How does a nanobody grip a surface where greasy side chains lie among charged ones? This site on TsaE, a tRNA threonylcarbamoyladenosine biosynthesis protein from Flavobacteriales, mixes leucine, isoleucine and phenylalanine with lysines and glutamates. A binder has to cover nonpolar surface without burying charges unpaired.

Target sequence: MVSHTFEIASQAELADLAPQIVVALKDSLVLFKGEMGAGKTTLIKSLCKALGVKDEVSSPTFSLVNEYQGAKGEQIFHFDWYRLEDESEAWDMGWEDYLDRGDYLFMEWPEKISTLIPPDFALIEIEVTSAESRIIRLSHHHE

Starting nanobody: EVQLVESGGGLVQAGGSLRLSCVASGIILLIATVAWYRQPPGNERDWVATISFNSINYADSVKGRFTVSRDNAKNTLYLQMNSLEPEDTATYYCWDEWGNIWGQGTLVTVSS

This is the structural model for those sequences.
Amino acid sequence: MVSHTFEIASQAELADLAPQIVVALKDSLVLFKGEMGAGKTTLIKSLCKALGVKDEVSSPTFSLVNEYQGAKGEQIFHFDWYRLEDESEAWDMGWEDYLDRGDYLFMEWPEKISTLIPPDFALIEIEVTSAESRIIRLSHHHE
Amino acid sequence: EVQLVESGGGLVQAGGSLRLSCVASGIILLIATVAWYRQPPGNERDWVATISFNSINYADSVKGRFTVSRDNAKNTLYLQMNSLEPEDTATYYCWDEWGNIWGQGTLVTVSS
């Protein structure tokens, strides 16, 4: 269930926080929930950095997923469903194959594929508390 | 298999209350965007309310009278309807917006 609550006063604190989140993750599928501008992508970049990713994160114009490799060879997939128009698009791209391959799947806007999400996942919720401060809550959901 | 099953409809006098349930299987309501809609007899479906994550929004016609809540442990969405009026008579549906999954509906009849 809920395992961790982190409070940060600014984005600068993410560098120290991200390794702690990585160690606390118990599932490869990690869903990110928060309003637009809450810092989901920024946190994902920090998590990737903590895993030793050297590549600059970018959003391909027509791809819904970016692939990265961690320092120990971890396969990391970053999904952003914001631009998804129909849930079938995720099915057609074979997103479930990434579940078999990925050490980490960081997923933004998971509600866009709600019928396809398997029952076991980590959930990271980002609550905006001021212009620069956030509360980050990590929970694990298993059926 | 994804299913949404509504229940709790019935006949009620104007001014009365009812609580509708929408039990979900195959989707996790905590992460979904789910709405209540209603279809008055012989009319189009009208939006009632939407819950997404921590945000709940209501149609003006029901604001202050209807309340949406979610029980994550039971994977169930509720619609508490108070101060019912004959104009609230309709079949009520829950709908997973992005999966485009509809329940079969539950009939609410409000008599004058």

All structures and outcomes here are computed, so each verdict reflects a modelled interface and no laboratory measurement. Numbering is sequential along each chain, not by an antibody scheme. Each step makes replacements in the binder and is compared with the baseline, the best design so far.

## Step 1: I31V + I101S

Problem: In the binder's CDR1 loop, I31 rests against target L31, I117 and F121, while I101 in CDR3 has no lasting contact. If I introduce I31V + I101S, does predicted binding go down?

Solution: Yes, it drops, and the binder's placement becomes uncertain. The shorter valine may underfill a hydrophobic patch, though serine could share the blame.

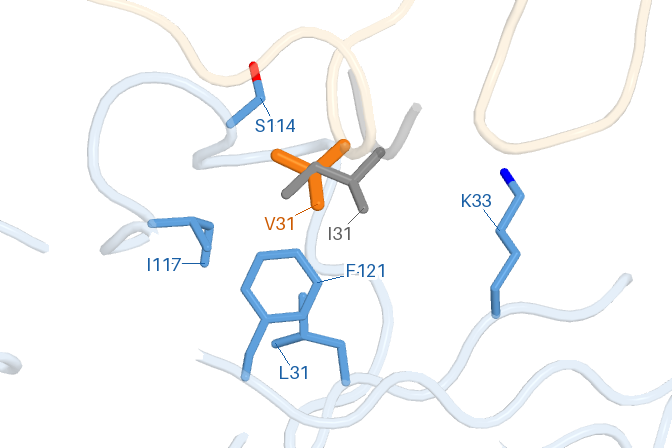
I31V, with the old side chain gray and the new one orange, near target L31, I117 and F121 in blue. The close-ups each come from a single predicted structure, whose polar contacts are dashed; the text counts only contacts that most of the models share.

## Step 2: L30H + T33I

Problem: In CDR1, L30 leans on target L123 and T33 grazes target E111. What does L30H + T33I do to target engagement?

Solution: Engagement is predicted to weaken, with no reliable arrangement of the complex. A polar ring beside leucine, or a greasy branch beside glutamate, may be mismatched.

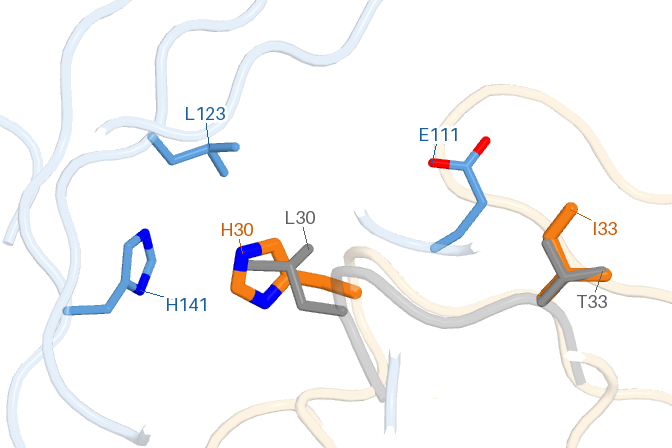
L30H + T33I, overlaid on the earlier pose, near target E111, L123 and H141.

## Step 3: I28M + G99N

Problem: I28 in CDR1 meets target F121, and G99 in CDR3 skims target E87, S114 and T115. Does I28M + G99N tend to improve or spoil binding?

Solution: It tends to spoil predicted binding, leaving the pose unresolved. Methionine's flexibility or the loss of glycine's backbone freedom could be responsible.

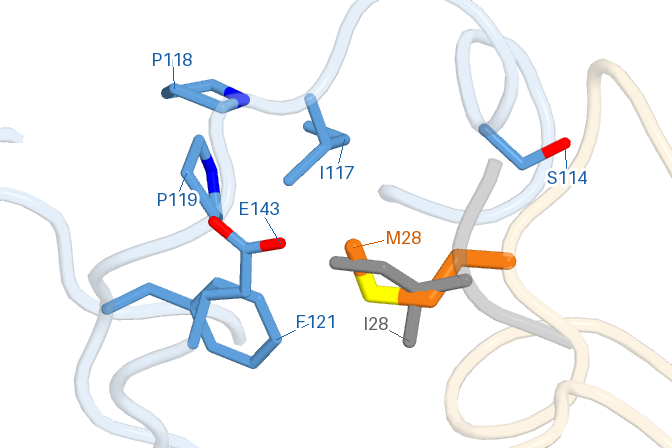
I28M near target I117, P119 and F121.

## Step 4: L30I + I101P

Problem: Binder L30 touches L123 on a target strand, while binder I101 has no regular partner. If I introduce L30I + I101P, does binding fall?

Solution: Yes, it is predicted to fall. No dependable contacts emerge to explain why, although proline may distort the base of CDR3.

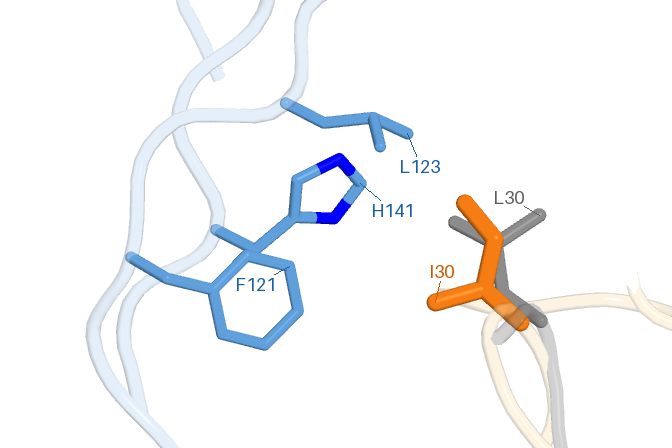
L30I near target F121, L123 and H141.

## Step 5: L30F + G99L

Problem: L30F + G99L enlarges both the leucine against target L123 and the glycine near target E87, S114 and T115. What is the consequence for engagement?

Solution: The prediction is weaker engagement and an unsettled pose. Either larger side chain might crowd the interface.

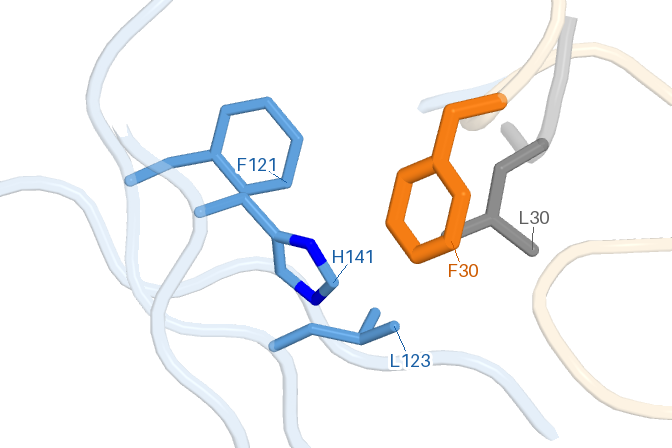
L30F near target F121, L123 and H141.

## Step 6: D96G

Problem: D96 in CDR3 hydrogen-bonds to target S114 but sits near target E87, another negative charge. Does D96G improve or spoil binding?

Solution: It spoils modelled binding, and the binder cannot be placed reliably. Losing the hydrogen bond and loosening the loop may outweigh any relief from repulsion.

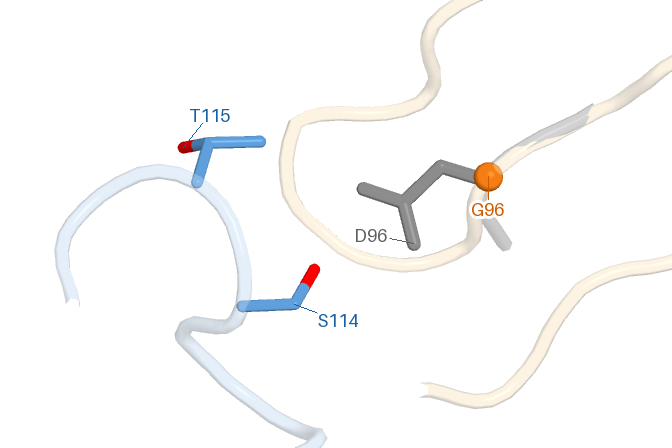
D96G, overlaid on the earlier pose, near target S114 and T115.

## Step 7: W98Y

Problem: W98 in CDR3 lies against the target's helical residues E111 and K112. If I introduce W98Y, does predicted binding go down?

Solution: No, it goes up, and W98Y enters the baseline. Tyrosine keeps the same partners. Its smaller ring may still cover their side-chain carbons while its hydroxyl suits the charged surroundings.

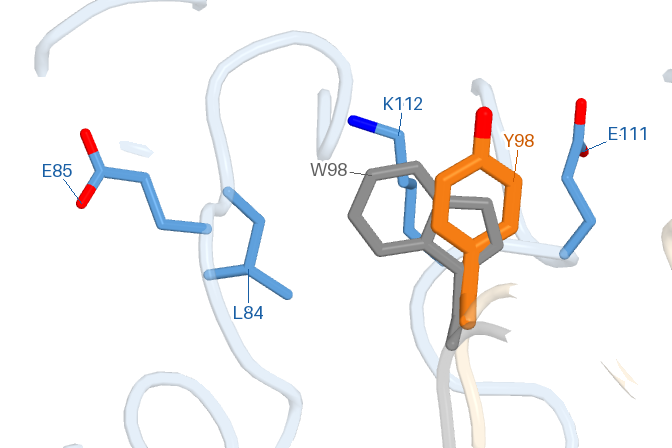
W98Y near target L84, E85, E111 and K112.

## Step 8: F53A + Y98L

Problem: F53 in CDR2 covers target K33, G34 and E125, and binder Y98 covers target E111 and K112. What follows for engagement from F53A + Y98L?

Solution: Much weaker engagement is expected, with no trustworthy pose. These flat rings probably supply important packing, but their separate contributions are unknown.

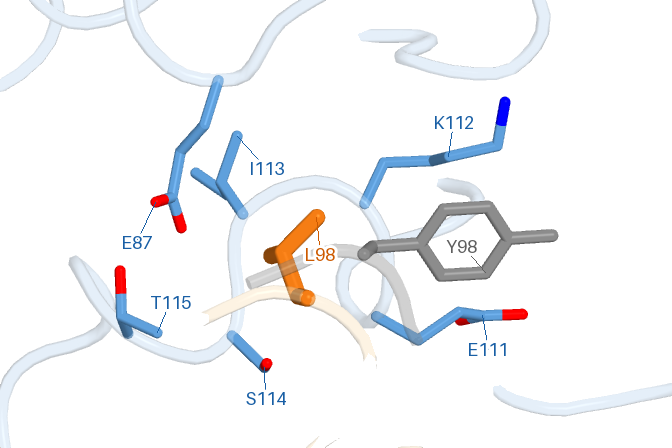
Y98L near target E87, E111 and K112.

## Step 9: G26R + I28Y

Problem: In CDR1, G26 brushes target T115 and I28 meets target F121. Does G26R + I28Y tend to improve or spoil binding?

Solution: It improves predicted binding, and both replacements join the baseline. Y28 reaches target I117 as well as F121, while R26 only grazes target S114. Binder I31 trades target I117 for P110 and L123. Broader hydrophobic coverage may explain the gain, though this step cannot divide the credit.

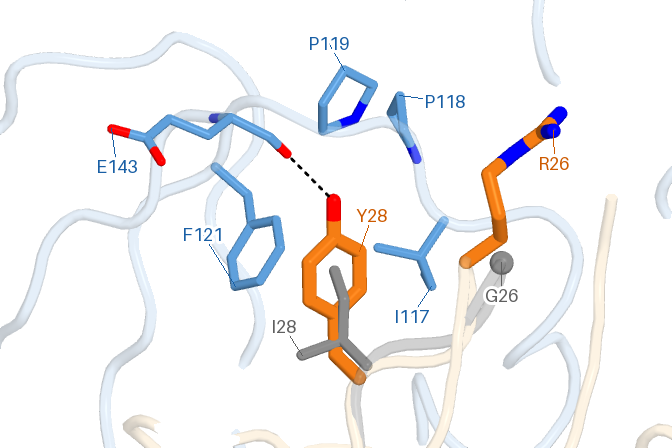
G26R + I28Y with target I117, P119 and F121.

## Step 10: Y28T

Problem: Binder Y28 now spans target I117 and F121. If I introduce Y28T, does binding go down?

Solution: Yes, predicted binding drops. Threonine retains only F121, and binder I31 returns to target I117, leaving P110 and L123. Threonine seems too short to bridge the target's loop and strand.

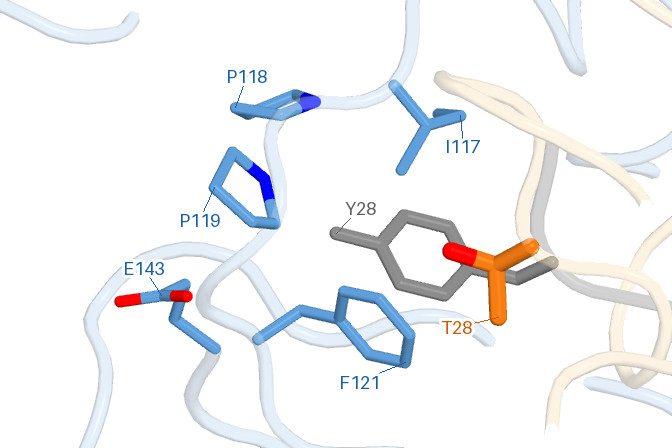
Y28T near target I117, P119 and F121.

## Step 11: L30S

Problem: Binder L30 sits against target L123 and H141. What does L30S mean for engagement?

Solution: Little change is predicted, so the baseline stands. Serine only skims target K33, F121 and L123, but binder Y28 picks up target H141, perhaps offsetting the lost packing.

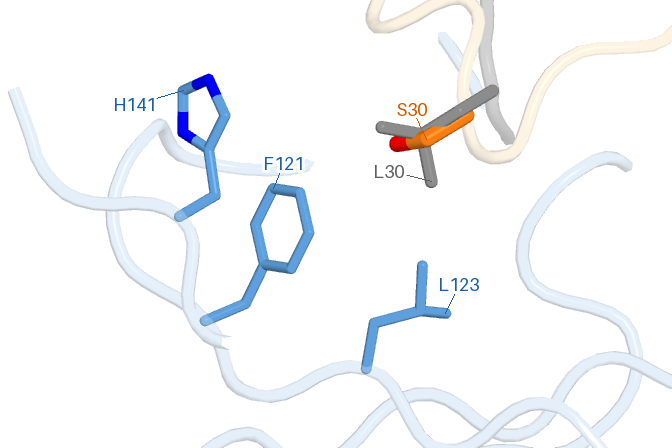
L30S near target F121, L123 and H141.

## Step 12: L30V

Problem: L30V shortens the same leucine beside target L123 and H141. Does it improve or spoil binding?

Solution: It seems to do neither in the prediction, and leucine stays. Valine keeps both partners, suggesting that a smaller hydrophobe suffices. Elsewhere, binder I101 meets target T115, and binder D96 approaches the like-charged target E87.

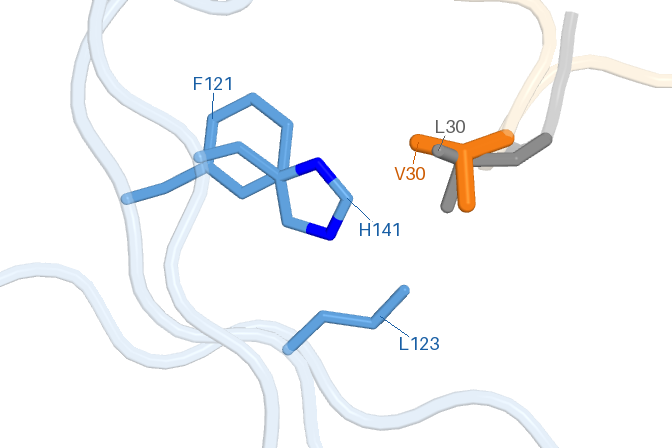
L30V near target F121, L123 and H141.

## Step 13: Y28I

Problem: Binder Y28 contacts target I117 and F121. If I introduce Y28I while keeping binder R26, does binding decline?

Solution: Yes, computed binding declines. Isoleucine reaches only F121, and binder I31 loses target L123. This isolates a contribution from tyrosine, probably its reach.

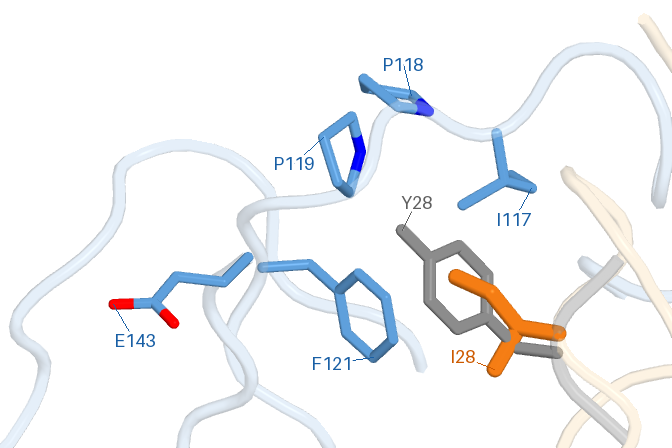
Y28I near target I117, P119 and F121.

## Step 14: Y28Q

Problem: Y28Q puts a flexible amide in place of the ring against target I117 and F121. How does engagement respond?

Solution: It is predicted to weaken. Glutamine also holds only F121, suggesting that length cannot substitute for a broad aromatic face.

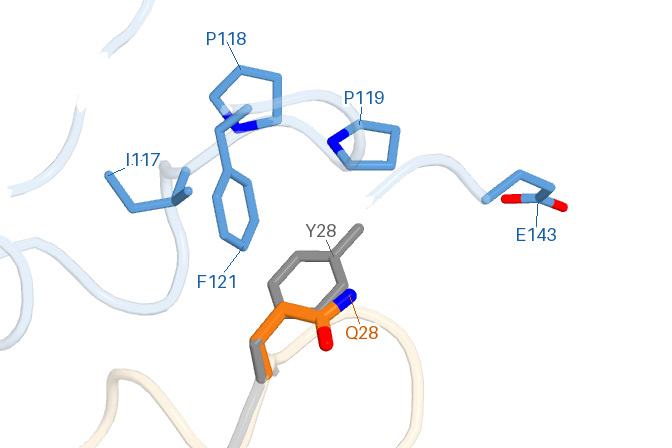
Y28Q near target I117, P119 and F121.

## Step 15: L30S + N57E

Problem: Binder L30 touches target L123 and H141, while N57 in CDR2 has no persistent target partner. Does L30S + N57E tend to improve or spoil binding?

Solution: It improves modelled binding, and both replacements are carried forward. S30 lightly brushes target K33, F121 and L123, and binder Y28 gains target H141. Because L30S alone is about neutral, N57E appears to make the difference here. The contacts do not explain how, since E57 does not consistently reach the target either.

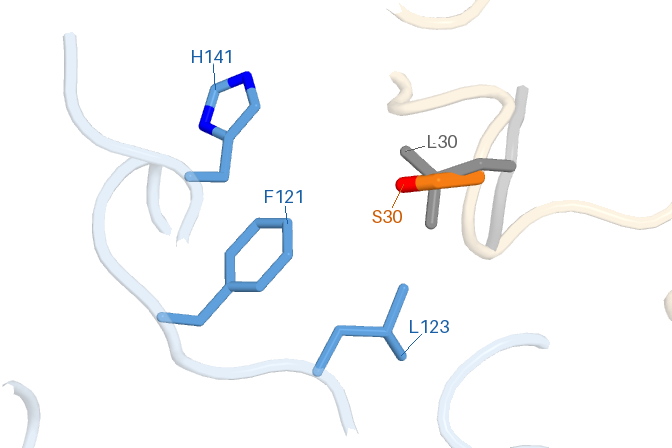
L30S near target F121, L123 and H141.

## Step 16: I31D + T33S

Problem: Binder I31 nestles among target L31, K33, P110, E111 and F121, with a backbone hydrogen bond to K33. Binder T33 grazes target E111. If I introduce I31D + T33S, does binding go down?

Solution: Yes, predicted binding drops sharply, and the pose becomes uncertain. Burying a carboxylate among nonpolar groups and beside a glutamate is the likely cost, although T33S may contribute.

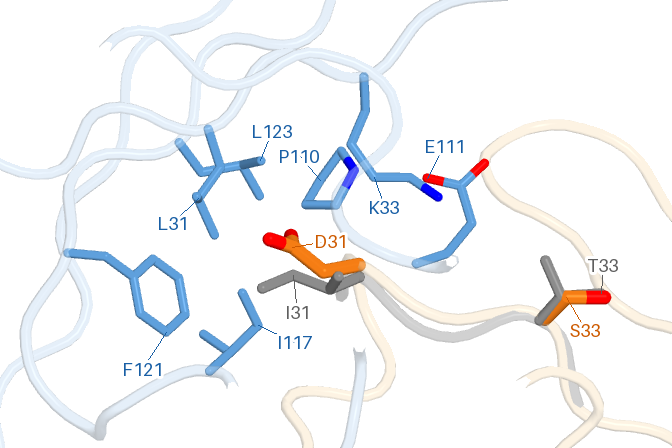
I31D + T33S, overlaid on the earlier pose, near target L31, K33, E111 and F121.

## Step 17: S30D + I31T

Problem: Binder S30 skims target K33, F121 and L123, while binder I31 fills the patch around target L31, P110 and F121. What is the consequence of S30D + I31T for engagement?

Solution: Far weaker engagement is expected, without a credible placement. Threonine may bury an unsatisfied hydroxyl, and aspartate may sit poorly at the hydrophobic edge.

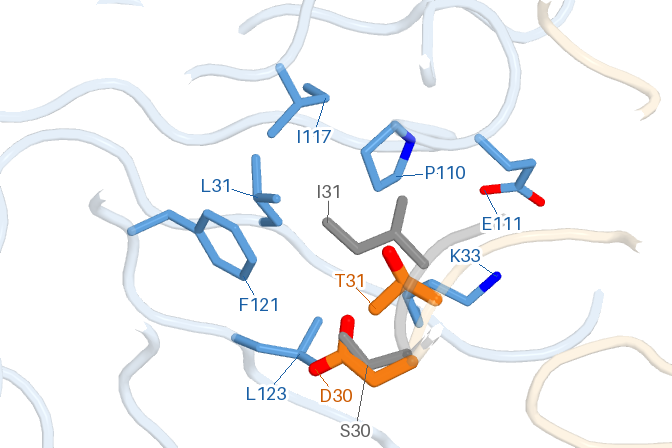
S30D + I31T, overlaid on the earlier pose, near target L31, K33, F121 and L123.

## Step 18: R26G + Y28I

Problem: Binder R26 brushes target S114 and T115, and binder Y28 lies across target I117, P119, F121 and H141. Does R26G + Y28I improve or spoil binding?

Solution: It badly spoils predicted binding. I28 keeps only F121, G26 grazes T115, and binder D96 nears target E87. Lost ring packing probably matters, as in step 13, but the baseline has since changed, so arginine's share remains unclear.

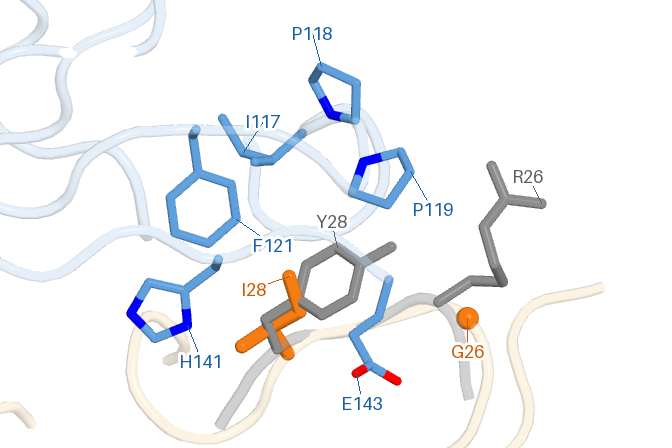
R26G + Y28I with target I117, P119, F121 and H141.

## What this target wants

The best design comes from step 15 and carries G26R + I28Y + L30S + N57E + W98Y. Its predicted binding is far better than the starting nanobody's, and its interface is modelled with confidence.

Final sequence: EVQLVESGGGLVQAGGSLRLSCVASRIYLSIATVAWYRQPPGNERDWVATISFNSIEYADSVKGRFTVSRDNAKNTLYLQMNSLEPEDTATYYCWDEYGNIWGQGTLVTVSS

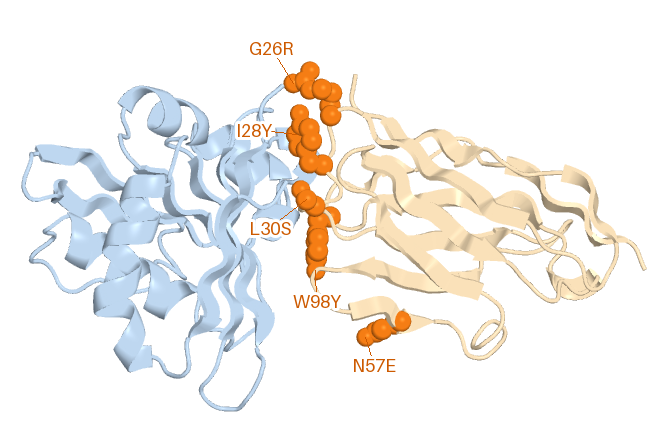
The final complex, with the target pale blue, the binder pale orange and side chains that differ from the start as orange spheres.

The predictions favor a hydrophobic center built from CDR1: isoleucine at binder position 31 against target L31, P110 and F121, and tyrosine at 28 across target I117, P119, F121 and H141. Around it, they favor rings over the charged residues, with binder F53 on target K33 and E125, and tyrosine in preference to tryptophan at 98, on target E111 and K112. Binder D96 supplies a hydrogen bond to target S114, while binder V2 and I27, neither of them varied, rest on target T115.

Binder position 30 tolerates leucine, valine or serine, and R26 and E57 accompany predicted gains without a clear contact explanation. The predictions argue against nonaromatic replacements at 28 and glycine at 96. On the evidence of paired replacements only, they also discourage smaller or polar residues at 31, larger ones at 99, and removing the rings at 53 and 98 together.